The target was a DUF1905 domain-containing protein from Pseudomonadota, or possibly one domain of it: MRASIASSGTQSVYRFRAKLWRWSAGKTAWYFITLPAKVSREVRLVDAGPRRTGFGSLRVEVTLGSSTWQTSIFPSAPLKAYLLPVKAQVRKKEGLLEGRQMNVQLVVRRGG

The starting binder was a nanobody, numbered sequentially along its chain: EVQLVESGGGLVQAGGSLRLSCVASGISTSWAFAAWYRQPPGNERDWVATILDDDTKYADSVKGRFTVSRDNAKNTLYLQMNSLEPEDTATYYCWDMQRNIWGQGTLVTVSS

In silico complex, binder last:
């Protein structure tokens, strides 16, 4: 008789201030937040855990103002940091402006 | 050694189709932030398309004709090019924007 495997999920919660910035090509743009260096290093350790390759995007829950949503963050080698894309719906709802500081909460789920 | 290798270029008649592949070797990548650029003969490198997570955006000149996709199991980014025009003649490059690595390029020539 196999014993059932119970895992207790743990969460890592990060709170930081960051600015919205824009990447443009042609007539289109994406908007990003760069995670601070310290937070990026901690997140990378979670990404590099036993079940991870350490190279891919990471699913997170993000809270900005009144908006909470699920998205992916991904590492950027040039910036030595993780990037968080912020979609137009959230930017409009929260009145987010390029260059303004905002309070960000990120939740990263560890384990399964 | 990390490399991106494009393939699938060649000579094609106007109105034809080609599918370009970009295979990453030496790493496993999710292709979470990647792009296709092209360089027409004697010109600067122009943006073609970008994939960010599950979203894609295209230059106006290729919208509706070109499609980016990926197969992470094969570590490959694709560019499907339909309804090709002579103005699409260029060397096409893939770009892993997470790592800031470019491929060597594959030549596409569209004859009238």
């Amino acid at each position: 008789m196999r014993a059932s495997i119970a895992s207790s999920g743990t969460q890592s919660v990060y709170r930081f201030r960051a600015k919205l910035w824009r990447w443009s090509a042609g007539k289109t743009a994406w908007y990003f937040i760069t995670l601070p260096a310290k937070v990026s290093r901690e997140v990378r350790l979670v990404d590099a855990g036993p079940r991870r390759t350490g190279f891919g995007s990471l699913r997170v829950e993000v809270t900005l103002g009144s908006s909470t949503w699920q998205t992916s963050i991904f590492p950027s080698a040039p910036l030595k940091a993780y990037l968080l894309p912020v979609k137009a719906q959230v930017r409009k709802k929260e009145g987010l402006l390029e260059g303004r500081q905002m309070n960000v909460q990120l939740v990263v789920r560890r384990g399964g | 050694e990390v490399q991106l290798v494009e393939s699938g270029g060649g000579l094609v008649q106007a109105g034809g189709s080609l599918r370009l592949s970009c295979v990453a070797s030496g790493i496993s990548t999710s292709w979470a932030f990647a792009a296709w650029y092209r360089q027409p003969p004697g010109n600067e490198r122009d943006w073609v398309a970008t994939i960010l997570d599950d979203d894609t955006k295209y230059a106006d000149s290729v919208k509706g004709r070109f499609t980016v996709s990926r197969d992470n199991a094969k570590n490959t980014l694709y560019l499907q090019m339909n309804s090709l025009e002579p103005e699409d003649t260029a060397t096409y490059y893939c770009w892993d924007m997470q790592r800031n690595i470019w491929g060597q390029g594959t030549l596409v020539t569209v004859s009238s």

Every structure and outcome here was predicted by computation, and nothing was measured in an assay.

We began with the starting design as the reference, and a mutant carrying T50V and R99Q came out far behind in the prediction. In CDR2, T50 had rested against the target's W23 and W30, while R99 in CDR3 had only grazed its F55 and A77. Valine keeps threonine's shape without the hydroxyl, and glutamine drops arginine's charge, but with no reliable pose for the mutant, the cause stayed open.

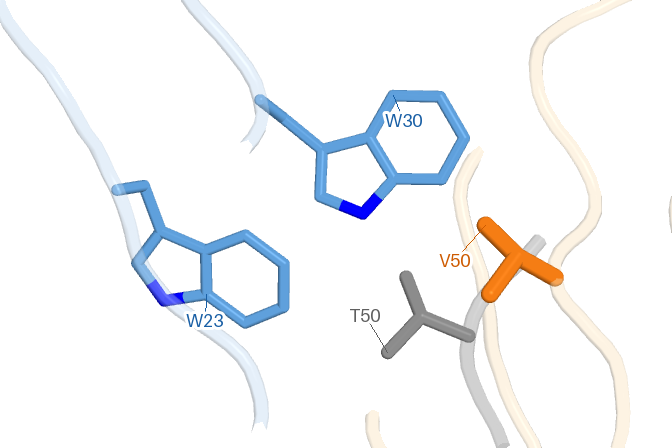
T50V is shown with the target's W23 and W30, with the old side chain in gray, the new one in orange and target residues in blue. The close-ups each come from a single predicted structure, whose polar contacts are dashed; the description keeps to bonds found in a majority of the models.

S28N with K57W was predicted to be severely damaging. In CDR1, N28 merely brushed the target's T53, G54 and F55. In CDR2, K57 had lain along the target's T28 and W30 and hydrogen-bonded to its A29 backbone. Tryptophan kept the packing but lost that bond. The binder's W47 and D55 found new contacts, but T50 left the target's W23, and L52 and D55 lost interactions with its W30. The bulky ring may have unsettled CDR2.

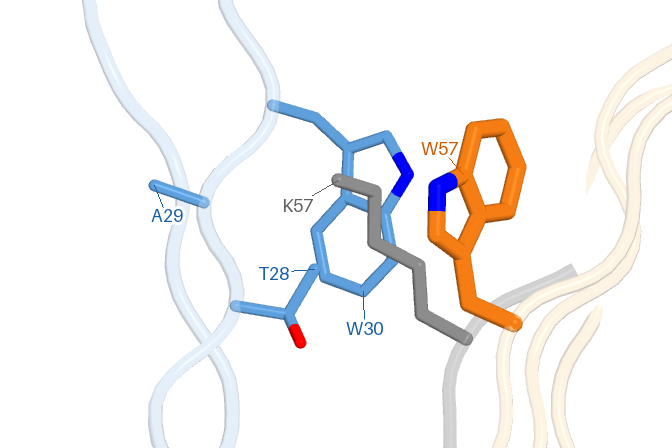
K57W is shown with the target's T28, A29 and W30.

The mutant with T50W and Q98N was much less likely to bind, by the model, and could not be placed with confidence. A tryptophan at 50 may have crowded the target's W23 and W30. In CDR3, Q98 had hydrogen-bonded to the target's A77 backbone through its own backbone, so shortening its side chain offered no obvious explanation.

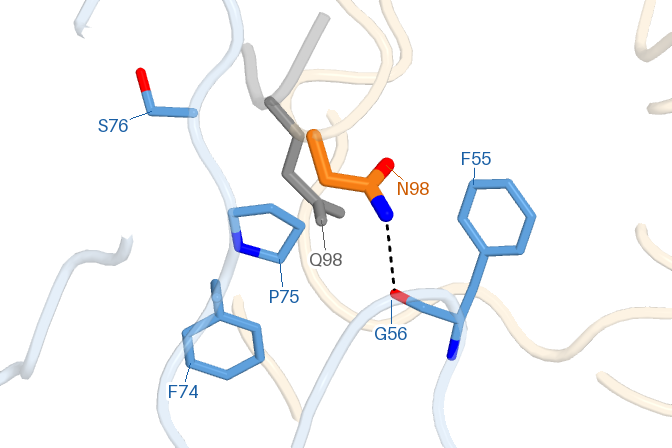
Q98N is shown with the target's F55, G56, F74, P75 and S76.

S28T together with D55S was expected to reduce affinity. The binder's residue 28 traded a faint touch on the target's F55 for one on T53. In CDR2, serine at 55 still lay against the target's W30 but lacked aspartate's hydrogen bond to it. That was the clearest local change, although the two substitutions were not separated.

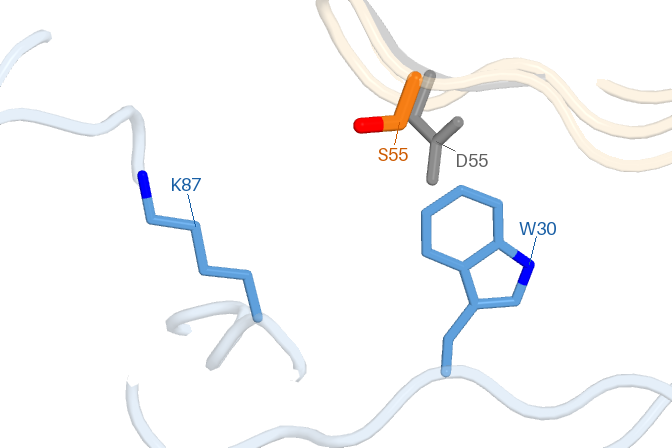
D55S is shown with the target's W30 and K87.

Combining S28T, L52R and K57R put the design far behind in the prediction, without a dependable pose. L52, in CDR2, had nestled against the target's W30, F32 and F74, and a long, charged arginine probably suited that hydrophobic patch poorly. Arginine at 57 preserved the charge, but whether it could reproduce lysine's backbone bond was unknown.

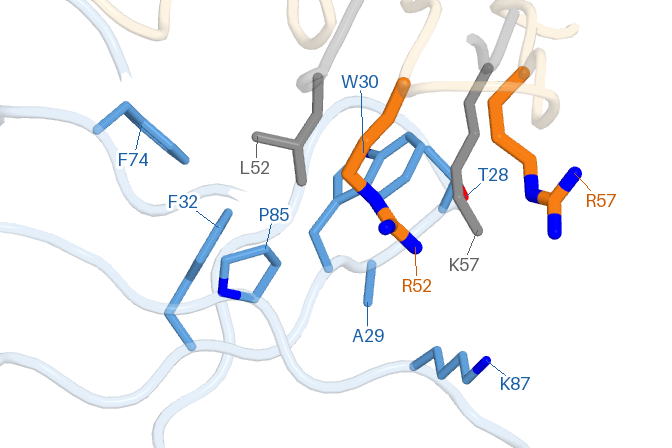
L52R and K57R are shown with the target's T28, A29, W30, F32, F74, P85 and K87.

T50V, D53V and N100T together were predicted to be highly damaging, and the binder's position was again uncertain. D53 in CDR2 had been just within reach of the target's S72, and N100 in CDR3 had leaned on its P78. Both valines removed polar groups, and T50V had now featured in two heavy setbacks, though never alone.

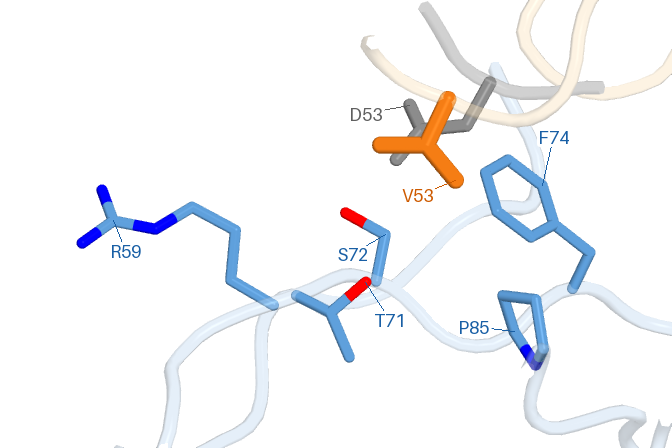
D53V is shown with the target's R59, T71, S72, F74 and P85.

Y58R paired with Q98D was expected to reduce affinity sharply. Y58, at the end of CDR2, had scarcely met the target's T28, and Q98 had supplied the backbone bond to its A77. Both substitutions introduced charge, which is costly to bury without a partner, but no trustworthy pose emerged to test that idea.

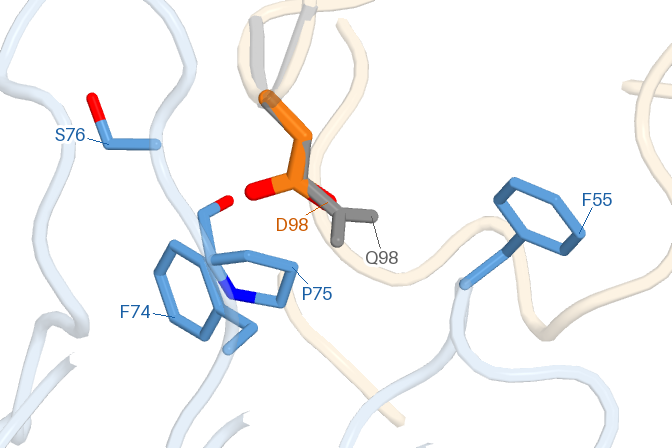
Q98D is shown with the target's F55, F74, P75 and S76, with the mutant laid onto the reference pose.

With L52F, D55L and R99M, the nanobody was far less likely to bind, by the model, and its placement was unresolved. Phenylalanine added bulk where leucine had met the target's W30, F32 and F74. Leucine at 55 could not hydrogen-bond to that W30, and methionine replaced a marginal arginine. Adding hydrophobic side chains was evidently not enough, even beside an aromatic surface.

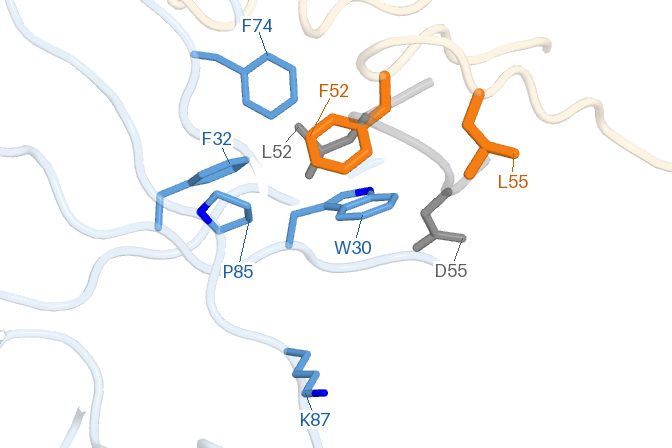
L52F and D55L are shown with the target's W30, F32, F74, P85 and K87.

The mutant carrying D55N, Q98S and R99I was predicted to be advantageous, and it became the reference. S98 retained the backbone bond to the target's A77, added a hydrogen bond to the P75 backbone, and settled against P75 and F55. I99 also packed against the target's F55, which arginine had only grazed. CDR1 joined in, with I27 on that same ring and S30 bonding backbone to backbone with F55 and contacting G56.

A small serine plausibly let CDR3 sit closer, although the gain belonged to the three substitutions jointly. The binder's T50 and M97 lost the target's W23, and N55 lay against its W30 without a hydrogen bond. That bond was therefore dispensable here, so its loss may not have been the whole story with D55S.

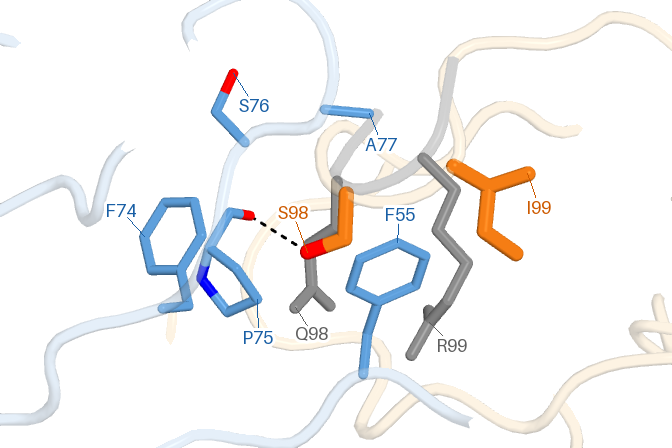
Q98S and R99I are shown with the target's F55, F74, P75, S76 and A77.

Against this reference, T50I with T56S came out far behind in the prediction. Isoleucine reached the target's W23 as well as W30, whereas threonine had by then contacted only W30. Serine at 56, in CDR2, gave up a faint touch on that W30, and the binder's framework W47 lost the target's G26. These modest shifts did not explain so large a drop, though every replacement of T50 had now accompanied one.

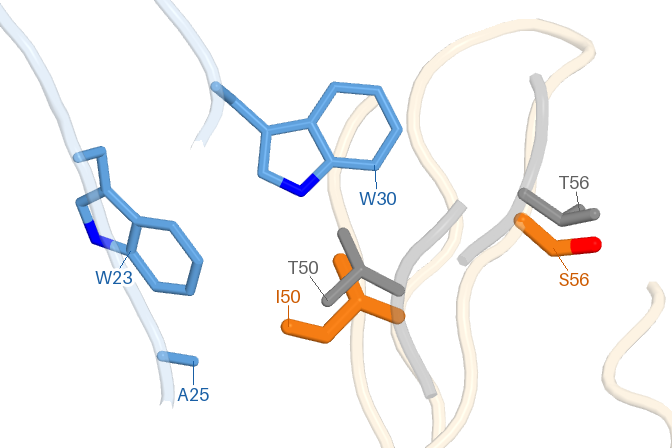
T50I and T56S are shown with the target's W23, A25 and W30.

L52V and I99G were together expected to enhance affinity, and both were carried into the new reference. Valine kept leucine's contacts with the target's W30, F32 and F74 and added P85. The binder's F33 reached the target's L83, T50 regained W23, and S30 bonded to the G56 backbone. The shorter side chain may have let the surfaces close up. Meanwhile G99 only skimmed the target's F55 and A77, and M97 left its F74 and S76, so isoleucine's packing at 99 had apparently not been essential.

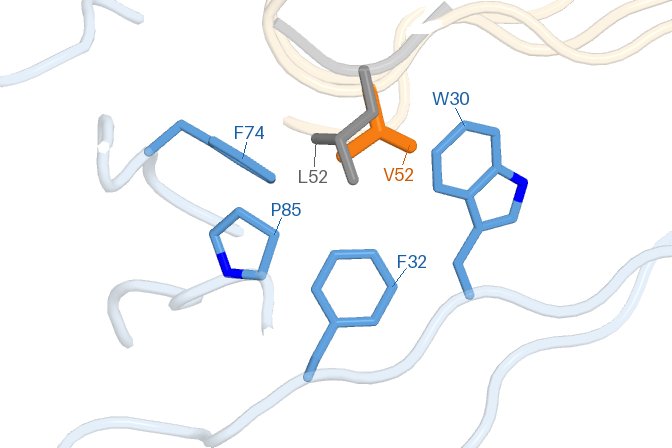
L52V is shown with the target's W30, F32, F74 and P85.

V52W with T56F was predicted to be strongly damaging, and no convincing pose was found. Valine had fitted among the target's W30, F32, F74 and P85, where a tryptophan probably lacked room. Phenylalanine at 56 added further bulk at a position that had hardly touched the target's W30.

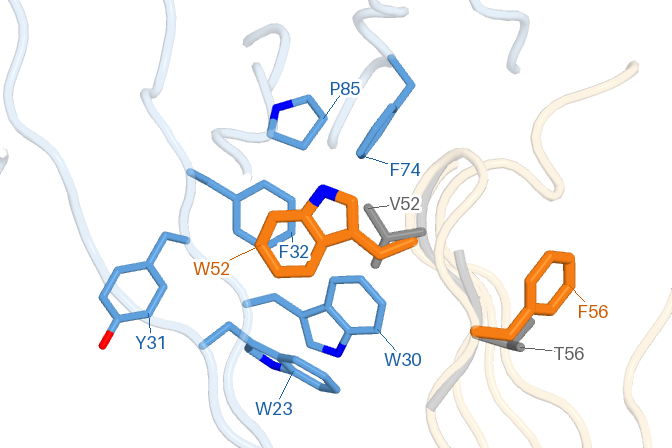
V52W and T56F are shown with the target's W23, W30, Y31, F32, F74 and P85, with the mutant laid onto the reference pose.

The pair V52M and K57V left the binder much less likely to bind, by the model, with its position in doubt. Methionine was hydrophobic but longer than the valine it replaced on the aromatic patch. Valine at 57 had neither lysine's reach along the target's T28 and W30 nor its amine for bonding to the A29 backbone. Either could have contributed.

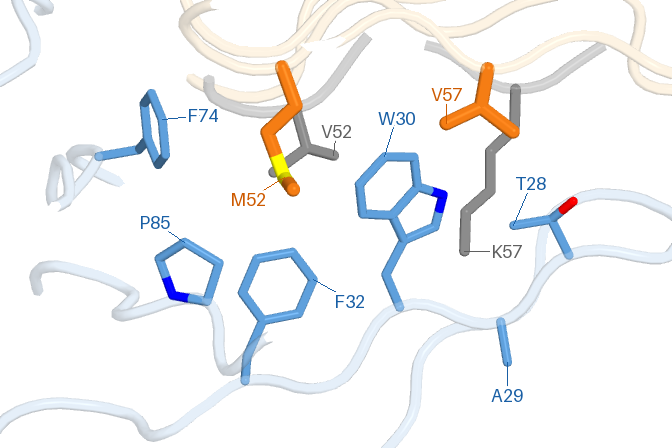
V52M and K57V are shown with the target's T28, A29, W30, F32, F74 and P85.

W95I with M97F, both in CDR3, came out ahead in the prediction and became the reference. M97 had only brushed the target's P78, whereas F97 packed against W23, a natural partner for an aromatic ring. Residue 95 made no lasting target contact before or after, so any effect there was presumably indirect. In CDR1, T29 gained the target's F55, and S30 exchanged its bond to the G56 backbone for bonds to the backbone and side chain of the target's S57.

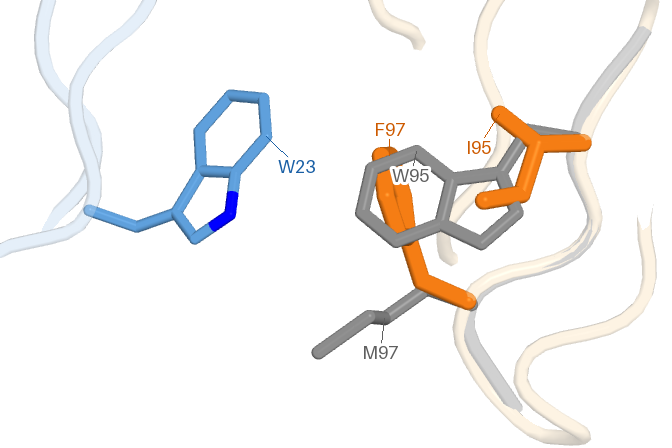
M97F and W95I are shown with the target's W23.

V52L and K57F were expected to reduce affinity greatly. Leucine touched the same target residues as valine had. Phenylalanine stayed against the target's T28 and W30 but lost the A29 backbone bond, just as tryptophan had. The binder's W47 gained the target's W30, while F33 lost L83 and T50 lost W23. Since leucine had served in earlier references, suspicion fell mainly on the loss of lysine.

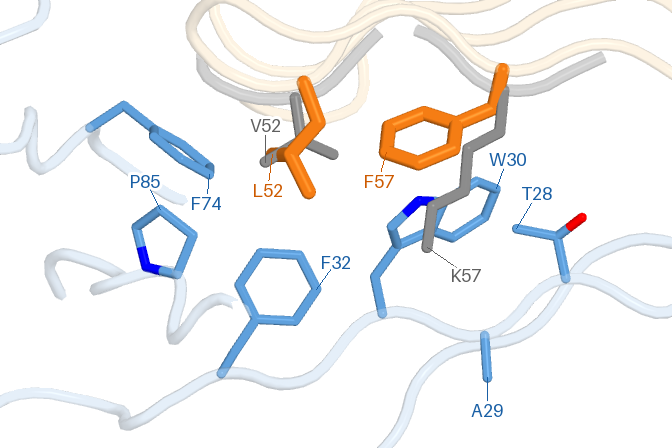
V52L and K57F are shown with the target's T28, A29, W30, F32, F74 and P85.

F97W with S98W was predicted to be very damaging and yielded no reliable pose. F97 had rested on the target's W23, and S98 had been tucked against its F55 and P75, bonding to the P75 and A77 backbones. Adjacent tryptophans probably overfilled that space, and the one at 98 also removed serine's hydroxyl.

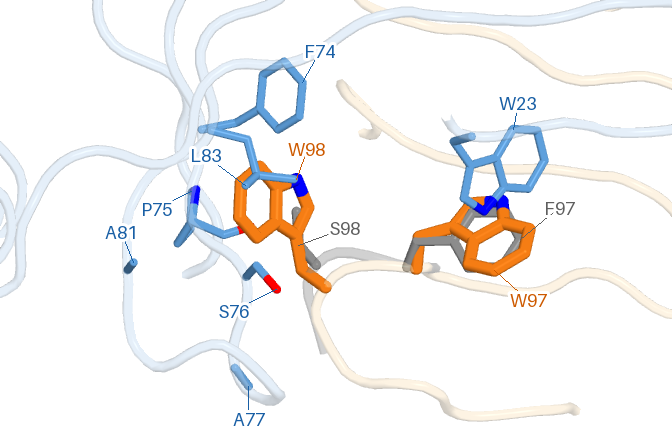
S98W and F97W are shown with the target's W23, F74, P75, S76, A77, A81 and L83, with the mutant laid onto the reference pose.

The best design overall thus carried L52V, D55N, W95I, M97F, Q98S and R99G. It came out far ahead of the start in the prediction, with a confidently modelled interface.

Its sequence was: EVQLVESGGGLVQAGGSLRLSCVASGISTSWAFAAWYRQPPGNERDWVATIVDDNTKYADSVKGRFTVSRDNAKNTLYLQMNSLEPEDTATYYCIDFSGNIWGQGTLVTVSS

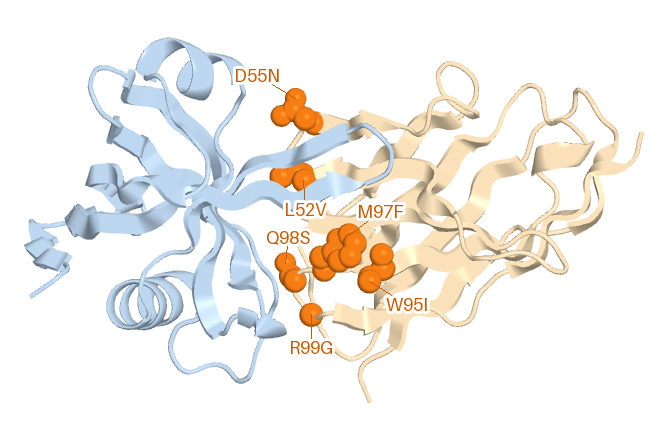
The whole final complex is shown with the target in pale blue, the binder in pale orange and the side chains that differ from the start as orange spheres.

So what did this target want? The predictions favored a close fit to its aromatic W23, W30, F32 and F74, supplied by the binder's A32, F33, T50, a compact hydrophobic V52 and an aromatic F97. Along the target's A25 to W30, they favored framework W47 and a lysine at 57 bonding to the A29 backbone. Polar residues served nearby, with N55 against the target's W30 and D53 bonding to its T71 and S72. The target's F55 was held by the binder's I27 to S30, by I101 and by a small, hydrogen-bonding S98, which also secured the P75 and A77 backbones while N100 covered P78. Position 99 needed no side chain.

The predictions argued against replacing T50 or K57, putting a large or charged residue at 52, placing asparagine, aspartate or tryptophan at 98, and crowding CDR3 with tryptophans. Because the substitutions always came in groups, each preference remained an inference, but the favored pattern was snug packing with hydrogen bonds to the target's backbone.